# Editing a nanobody against SdhE

The target is SdhE, an FAD assembly factor from Gammaproteobacteria: MNSLDPTALRRIKWRCRRGMLELDMMLQSFFEQRFENLDCQQQQMFTRLLDYPDQSLLEWLSGAPIDADKDVRDIVEQLRHFSSAGA

The starting binder is a 122-residue nanobody: EVQLQASGGGFVQPGGSLRLSCAASGATISTKPMGWFRQAPGKEREFVSAILPGGGDLHYYADSVKGRFTISRDNSKNTVYLQMNSLRAEDTATYYCAWLKGFFLTDGNLYWGQGTQVTVSS

Modelled complex:
Amino acid sequence: MNSLDPTALRRIKWRCRRGMLELDMMLQSFFEQRFENLDCQQQQMFTRLLDYPDQSLLEWLSGAPIDADKDVRDIVEQLRHFSSAGA
Amino acid sequence: EVQLQASGGGFVQPGGSLRLSCAASGATISTKPMGWFRQAPGKEREFVSAILPGGGDLHYYADSVKGRFTISRDNSKNTVYLQMNSLRAEDTATYYCAWLKGFFLTDGNLYWGQGTQVTVSS
């Protein structure tokens, strides 16, 4: 079980709010449904992902080639699988 | 089976107001992303507004309607509203209520109710 204190969780939840409808639907759903089940490394990678610009996130989650390191690649792939994009 | 019924349209002068309602049956909408879209004759359907559940309601608006339209939800009535103020001629369209079933706003990810006509004219 990978625990963060409640303040840290609220901060990450807030950072999932990007102001773009599609990103907000995807990031918030993933956070609410999967984040606390991730191990510590995966939680850190998701948090790092939130530091990227909205355009990069949208492109990657829509299926564009991921021009990023392996850790970012892995978490984007998890988000893609979670979203079942195009279903 | 989910059914969405939009209502509240009508004829109004520029600068006027209307409130649209979207009643849902066959499912509870409190956990569902819901939205409003519109289509004018000869134009593509366009996004107007959306409301998401989670940590309070999150509200989204197309740039053309920001500051004039307000989306809201009453979960006790299983209803989504669109308050339209300062209406302009370019707001004339059929307005549709939709459930946003997927994360991208493509045809396969949207479930549409019947539309309601809004006509803004002098």

Numbering is sequential along each chain and follows no antibody scheme. Every structure and binding effect described here is a computational prediction, with no measurement behind it.

The site is a helical, largely hydrophobic surface around target L21, M25 and M26. At the start, binder F47, A50, L52, Y60 and L105 lie against target L21, while binder P33, L52, L100 and F103 gather around target M25. Binder Y60 hydrogen-bonds to target D24, and binder F104 reaches target L58, L61 and S62.

Each step edits the parent sequence, meaning the best design so far, and is compared with it. Edits always refer to the binder.

## Around target M25

Step 1 is L52Y in CDR2, and for this variant the predicted affinity declines. The leucine rests on target L21 and M25, whereas the tyrosine variant cannot be placed reliably. A rigid ring with a polar tip may fit poorly against these nonpolar side chains. L52 stays.

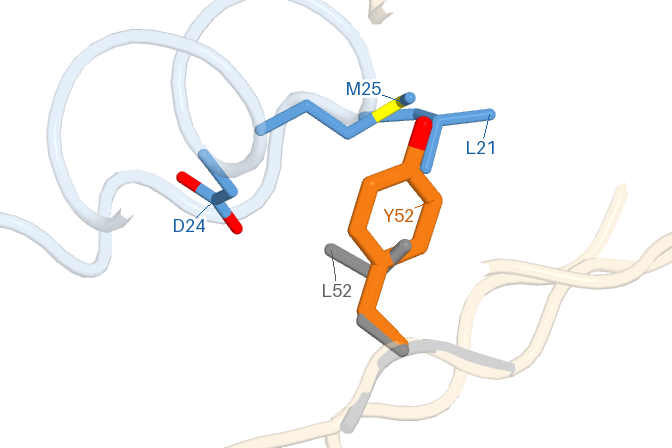
L52Y overlaid on the earlier pose near target L21, D24 and M25, with the old side chain gray, the new one orange and target residues blue. These views use one predicted model apiece and draw its polar contacts as dashes; the description keeps to bonds found in a majority of the models.

Step 2 makes F103I in CDR3, and computed affinity is lower than for the parent sequence. The phenylalanine spans target M25, M26, S29, F82 and S83. Isoleucine is hydrophobic too, but is shorter and lacks a flat face, which may be why no dependable pose emerges. F103 is retained.

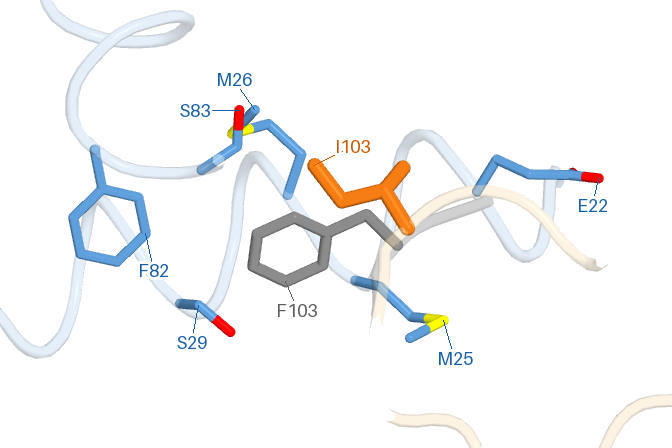
F103I beside target E22, M25, M26, S29, F82 and S83.

With step 3's L100R in place, the binder is predicted to bind far worse. This CDR3 leucine lies against target M25, and with arginine the binding mode becomes uncertain. A methionine offers little to compensate a charge that loses its water, so burial is a likely problem. The edit is dropped.

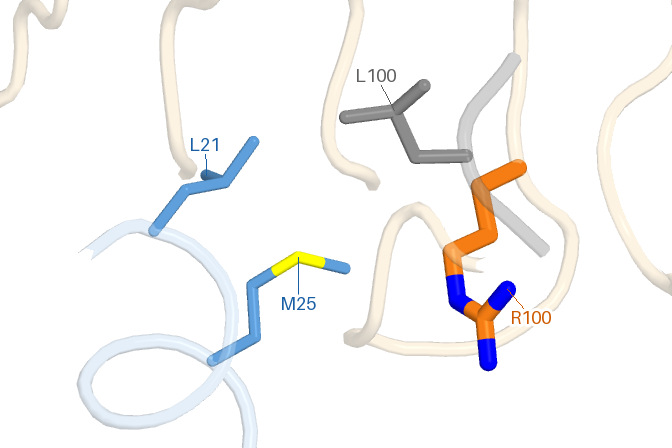
L100R overlaid on the earlier pose, with target L21 and M25.

## Along CDR3

Following K101I in step 4, the binder is expected to bind more strongly. The lysine has no consistent partner, and the isoleucine only grazes target S83, S84 and G86. So light a touch hardly explains the gain, and isoleucine may instead help shape the loop. The modelled pose also differs, with CDR2's L58 lying along target Q28, S29 and E32. This variant becomes the parent sequence.

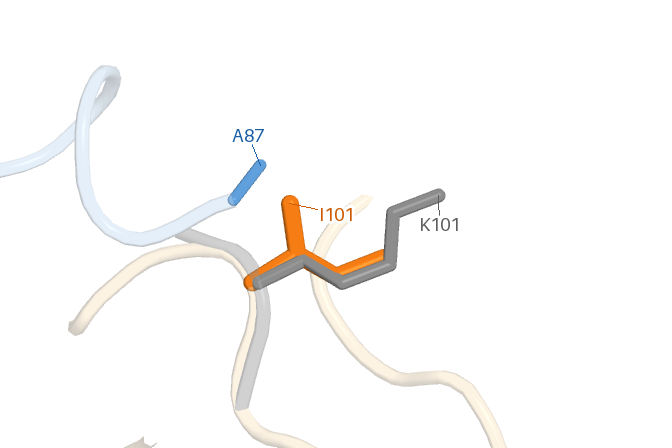
K101I near target A87, with the old binder overlaid on the new pose.

Step 5 tries F104L, and predicted binding worsens sharply. The ring covers a patch formed by target E22, M26, L58, L61 and S62, and the leucine variant has no well-defined pose. In this parent sequence, the smaller side chain probably leaves too much of that patch uncovered. F104 remains.

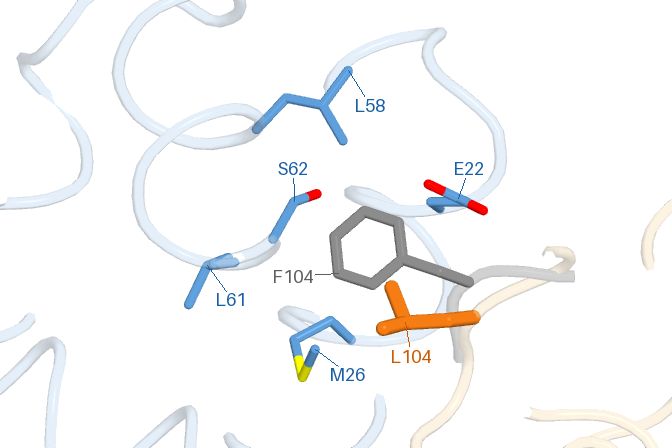
F104L with target E22, M26, L58, L61 and S62.

In step 6, the F103P mutant shows diminished binding in the model. Proline keeps target M26 and S83 and picks up M25, but gives up S29 and F82. The binder shifts as well: its P33 meets target M25 and its A50 and L52 meet target L21, while its L58 and Y60 lose their hold on target Q28. As with isoleucine, a smaller side chain seems a poor substitute for the ring, and the edit is discarded.

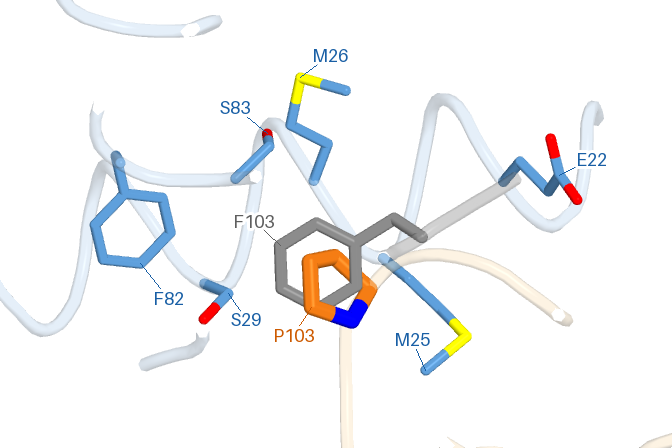
F103P among target E22, M25, M26, S29, F82 and S83.

## CDR2 and CDR3 along the helices

Step 7 combines L58F/G102S/F104L, and the variant's predicted affinity declines steeply. In the parent sequence, binder L58 lies on target Q28, S29 and E32, G102 brushes target S83, and F104 covers its usual patch. The variant yields no trustworthy pose. F104L is already costly alone, so this result says little about the other two edits. None is kept.

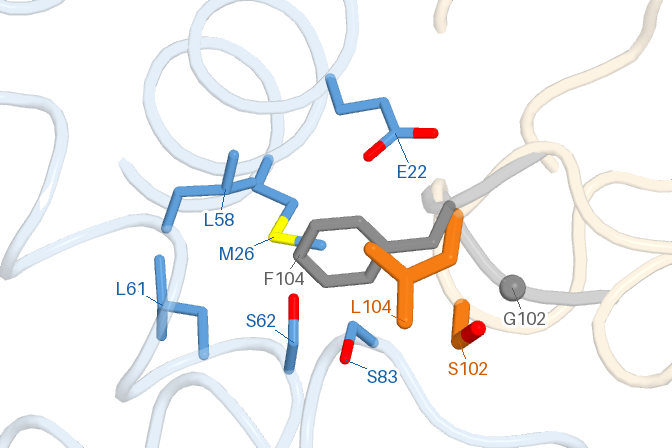
F104L and G102S with target E22, M26, L58, L61, S62 and S83.

Step 8 takes L58F alone, and computed affinity is much lower. The leucine's fit against target Q28, S29 and E32 gives way to an unresolved pose. Glutamine and glutamate have nonpolar stems on which a leucine can rest, and a wider, stiffer ring may not sit there as well. The parent sequence is unchanged.

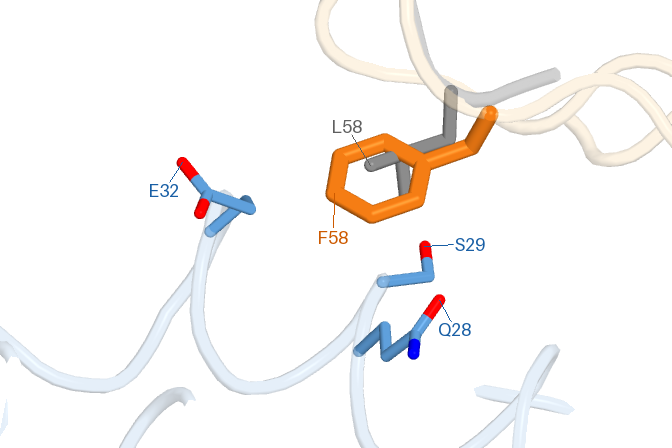
L58F against target Q28, S29 and E32.

With I101N in step 9, the binder is expected to bind far worse. The isoleucine only skims target S83, S84 and G86, yet the similarly sized asparagine leaves the complex poorly defined. Since isoleucine outperforms both lysine and asparagine, the position seems to favor a nonpolar, branched residue for reasons the contacts do not show. I101 stays.

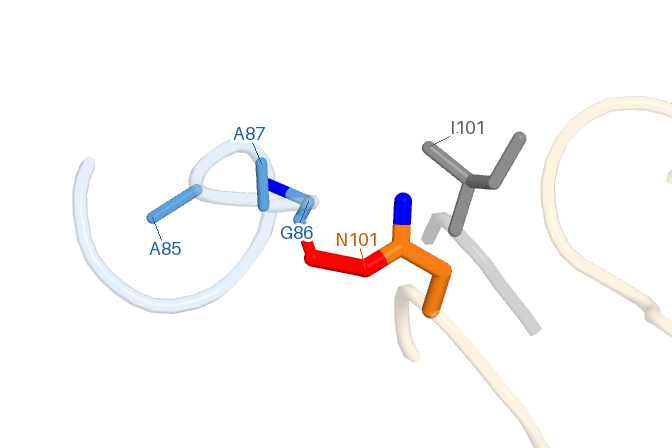
I101N near target A85, G86 and A87.

Following A50M in step 10, modelled binding is much weaker. This CDR2 alanine just reaches target M25, and no reliable pose is found with methionine. A light contact need not mean spare room, and the longer side chain may crowd the interface. Alanine is retained.

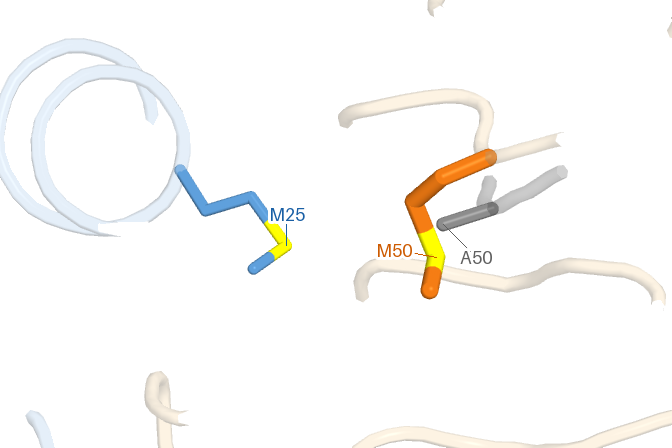
A50M next to target M25.

Step 11 is L58Y, and predicted binding worsens. Tyrosine keeps contact with target Q28 and E32 and adds a hydrogen bond to E32, but loses S29. An exposed hydrogen bond competes with water and may not repay the loss of leucine's fit. The edit is not carried forward.

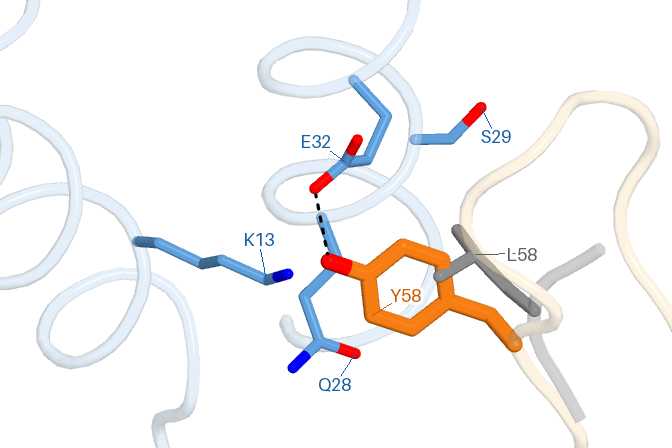
L58Y with target K13, Q28, S29 and E32.

## CDR1 and the target's C-terminal end

In step 12, the P33W mutant shows enhanced binding in the prediction. Proline makes only a glancing contact with target G86, while tryptophan settles against target F82 and S83. Its broad indole ring plausibly buries surface that proline cannot reach, including an aromatic partner. The new parent sequence carries P33W/K101I.

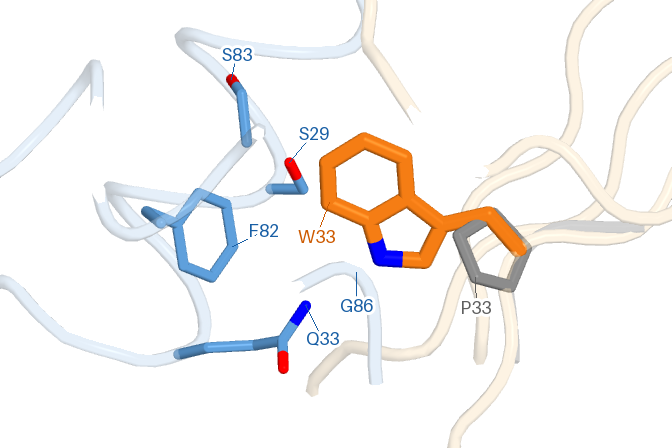
P33W with target S29, Q33, F82, S83 and G86.

Step 13 edits the neighbor with K32S, and the variant's computed affinity declines. Lysine lies against target A87, whereas serine just brushes target S84. The loss may reflect lysine's reach, since its long hydrocarbon stem can serve as packing surface. K32 stays.

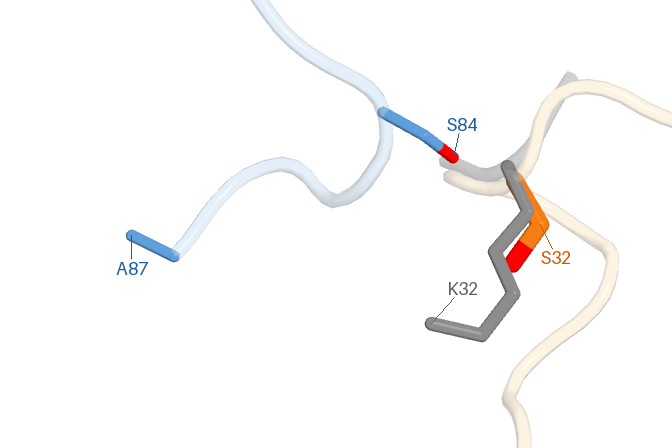
K32S near target S84 and A87.

## The CDR2 turn and the CDR3 hydrophobic cluster

Step 14 makes P53I/L58E/F104I, and predicted affinity is far lower than for the parent sequence. Before the edits, binder P53 forms a backbone hydrogen bond to target Q33, L58 lies along target Q28, S29 and E32, and F104 contacts target E22, L58, L61 and S62. Afterward the pose is uncertain. Repulsion between the new glutamate and target E32 is possible, but the three effects cannot be separated. All are dropped.

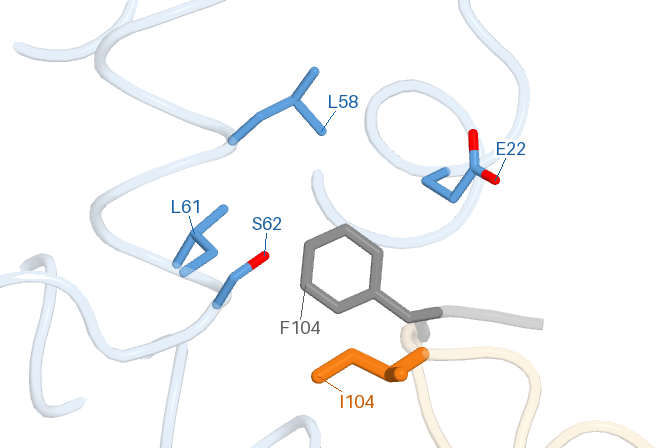
F104I with target E22, L58, L61 and S62.

With P53G in step 15, the binder is expected to bind much worse. The parent sequence has the backbone hydrogen bond to target Q33, but the variant has no convincing pose. Glycine can make backbone bonds too, so the likelier loss is proline's rigidity, which may hold the turn in position. P53 is kept.

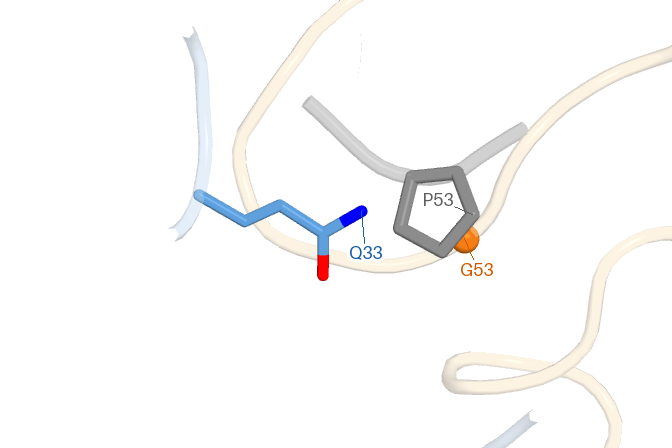
P53G overlaid on the earlier pose beside target Q33.

Following F103V/F104L/L105I in step 16, modelled binding is far weaker. Binder position 103 keeps target M26 and trades S83 for L61. Position 104 retains only target S62, while position 105 extends from target L21 to E22 and M25. Binder W33 also gains target M25 and M26, and Y60 bonds to the backbone of target D24. Removing both aromatic rings may outweigh these gains, though no single edit can be blamed. The parent sequence stands.

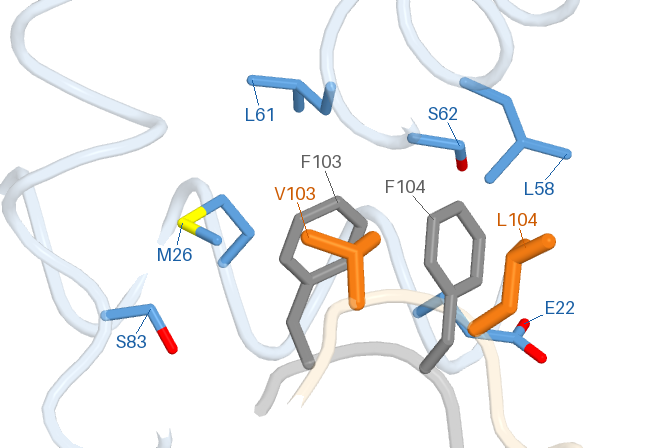
F103V and F104L with target E22, M26, L58, L61, S62 and S83.

Step 17 revisits L58Y, now alongside W33, and predicted binding worsens greatly. Leucine still lies on target Q28, S29 and E32, but this time the tyrosine variant cannot be positioned with confidence. With aromatic rings faring worse in both backgrounds, leucine's shape appears to matter, and it stays.

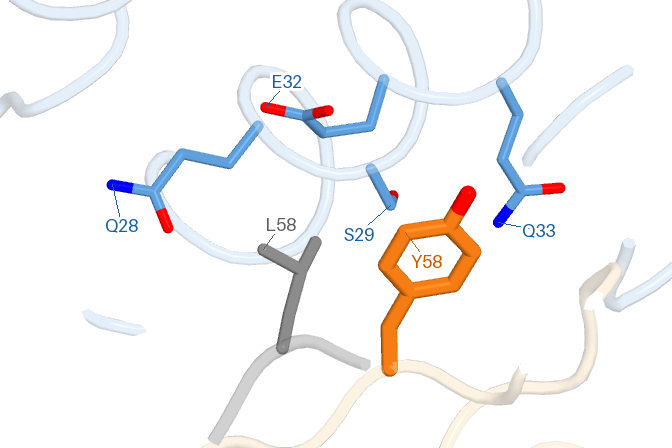
L58Y near target Q28, S29, E32 and Q33.

In step 18, the L105K mutant shows greatly diminished computed binding. Leucine rests on target L21, while lysine finds no lasting partner. Binder W33 moves from target S83 toward M25 and M26, and Y60 bonds to the backbone of target D24, but neither appears to replace the lost leucine pairing. The edit is discarded.

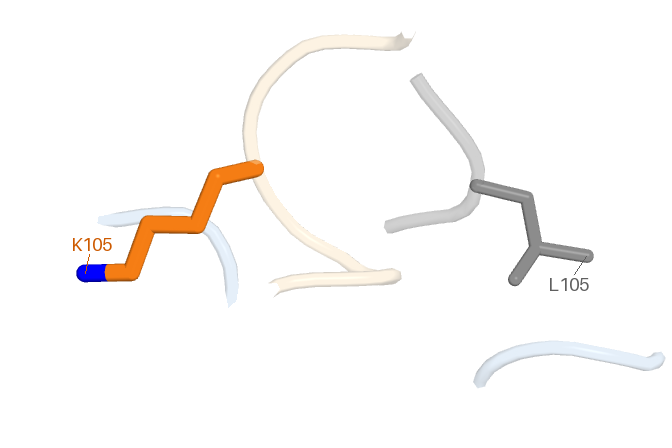
L105K, with the old binder overlaid on the new pose and no target residue near enough to draw.

Step 19 combines G56D/L100I/F104L, and the variant's predicted affinity improves. Binder position 56 has no stable contact before or after, and position 100 still only grazes target M25. L104 merely brushes target E22, L58 and S62, but F103 now covers target E22, L23, M26, L58 and L61, much of F104's former patch. Binder W33 exchanges target S83 for M25 and M26, and A50 closes on M25.

This repacking may explain why F104L is tolerated here, unlike in step 5 or in step 16, where F103 is also replaced. No one edit can take the credit, and all three are kept.

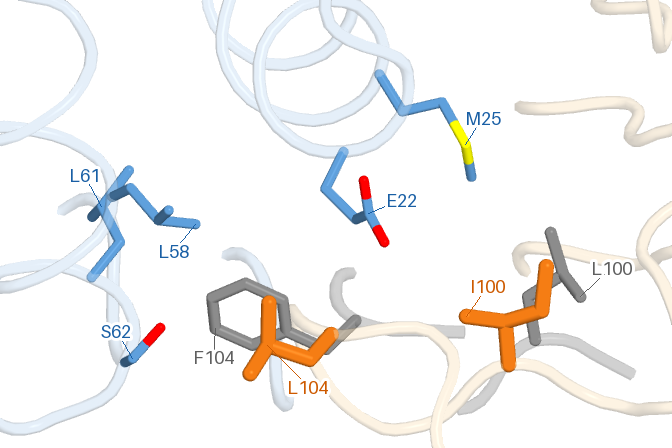
F104L and L100I with target E22, M25, L58, L61 and S62.

## What the target wants

The best design carries P33W/G56D/L100I/K101I/F104L. It is predicted to bind far better than the starting binder, with a confidently modelled interface.

Its sequence is: EVQLQASGGGFVQPGGSLRLSCAASGATISTKWMGWFRQAPGKEREFVSAILPGGDDLHYYADSVKGRFTISRDNSKNTVYLQMNSLRAEDTATYYCAWIIGFLLTDGNLYWGQGTQVTVSS

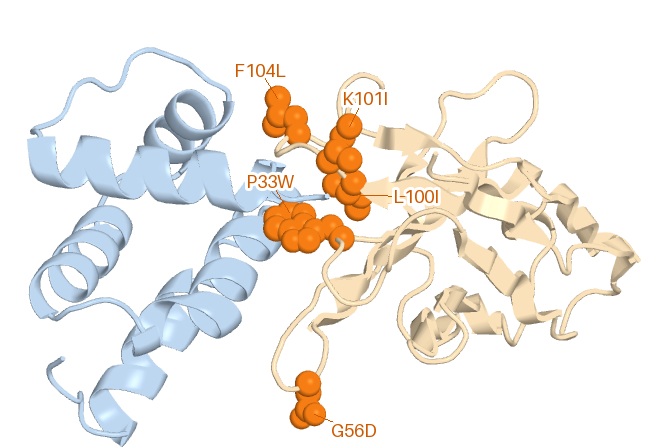
The whole final complex, with the target pale blue, the binder pale orange and side chains that differ from the start as orange spheres.

The predictions favor nonpolar cover for target L21, M25 and M26. Binder W33 supplies a large ring across target M25, M26 and F82, while a small A50 and an aliphatic L52 flank M25. Binder F47, Y60 and L105 cover target L21, and Y60 also hydrogen-bonds to target Q28. The patch around target L58 and L61 appears to need an aromatic ring, supplied first by binder F104 and finally by F103.

At the edges, the predictions favor binder L58 along target Q28, S29 and E32, and a rigid P53 near target Q33. They also prefer isoleucine at binder position 101 and lysine over serine at 32.

They disfavor positive charge at binder positions 100 and 105, added bulk at 50, aromatic rings at 52 and 58, and smaller side chains at 103. Shrinking 104 is favored only in a combination where F103 takes over its patch.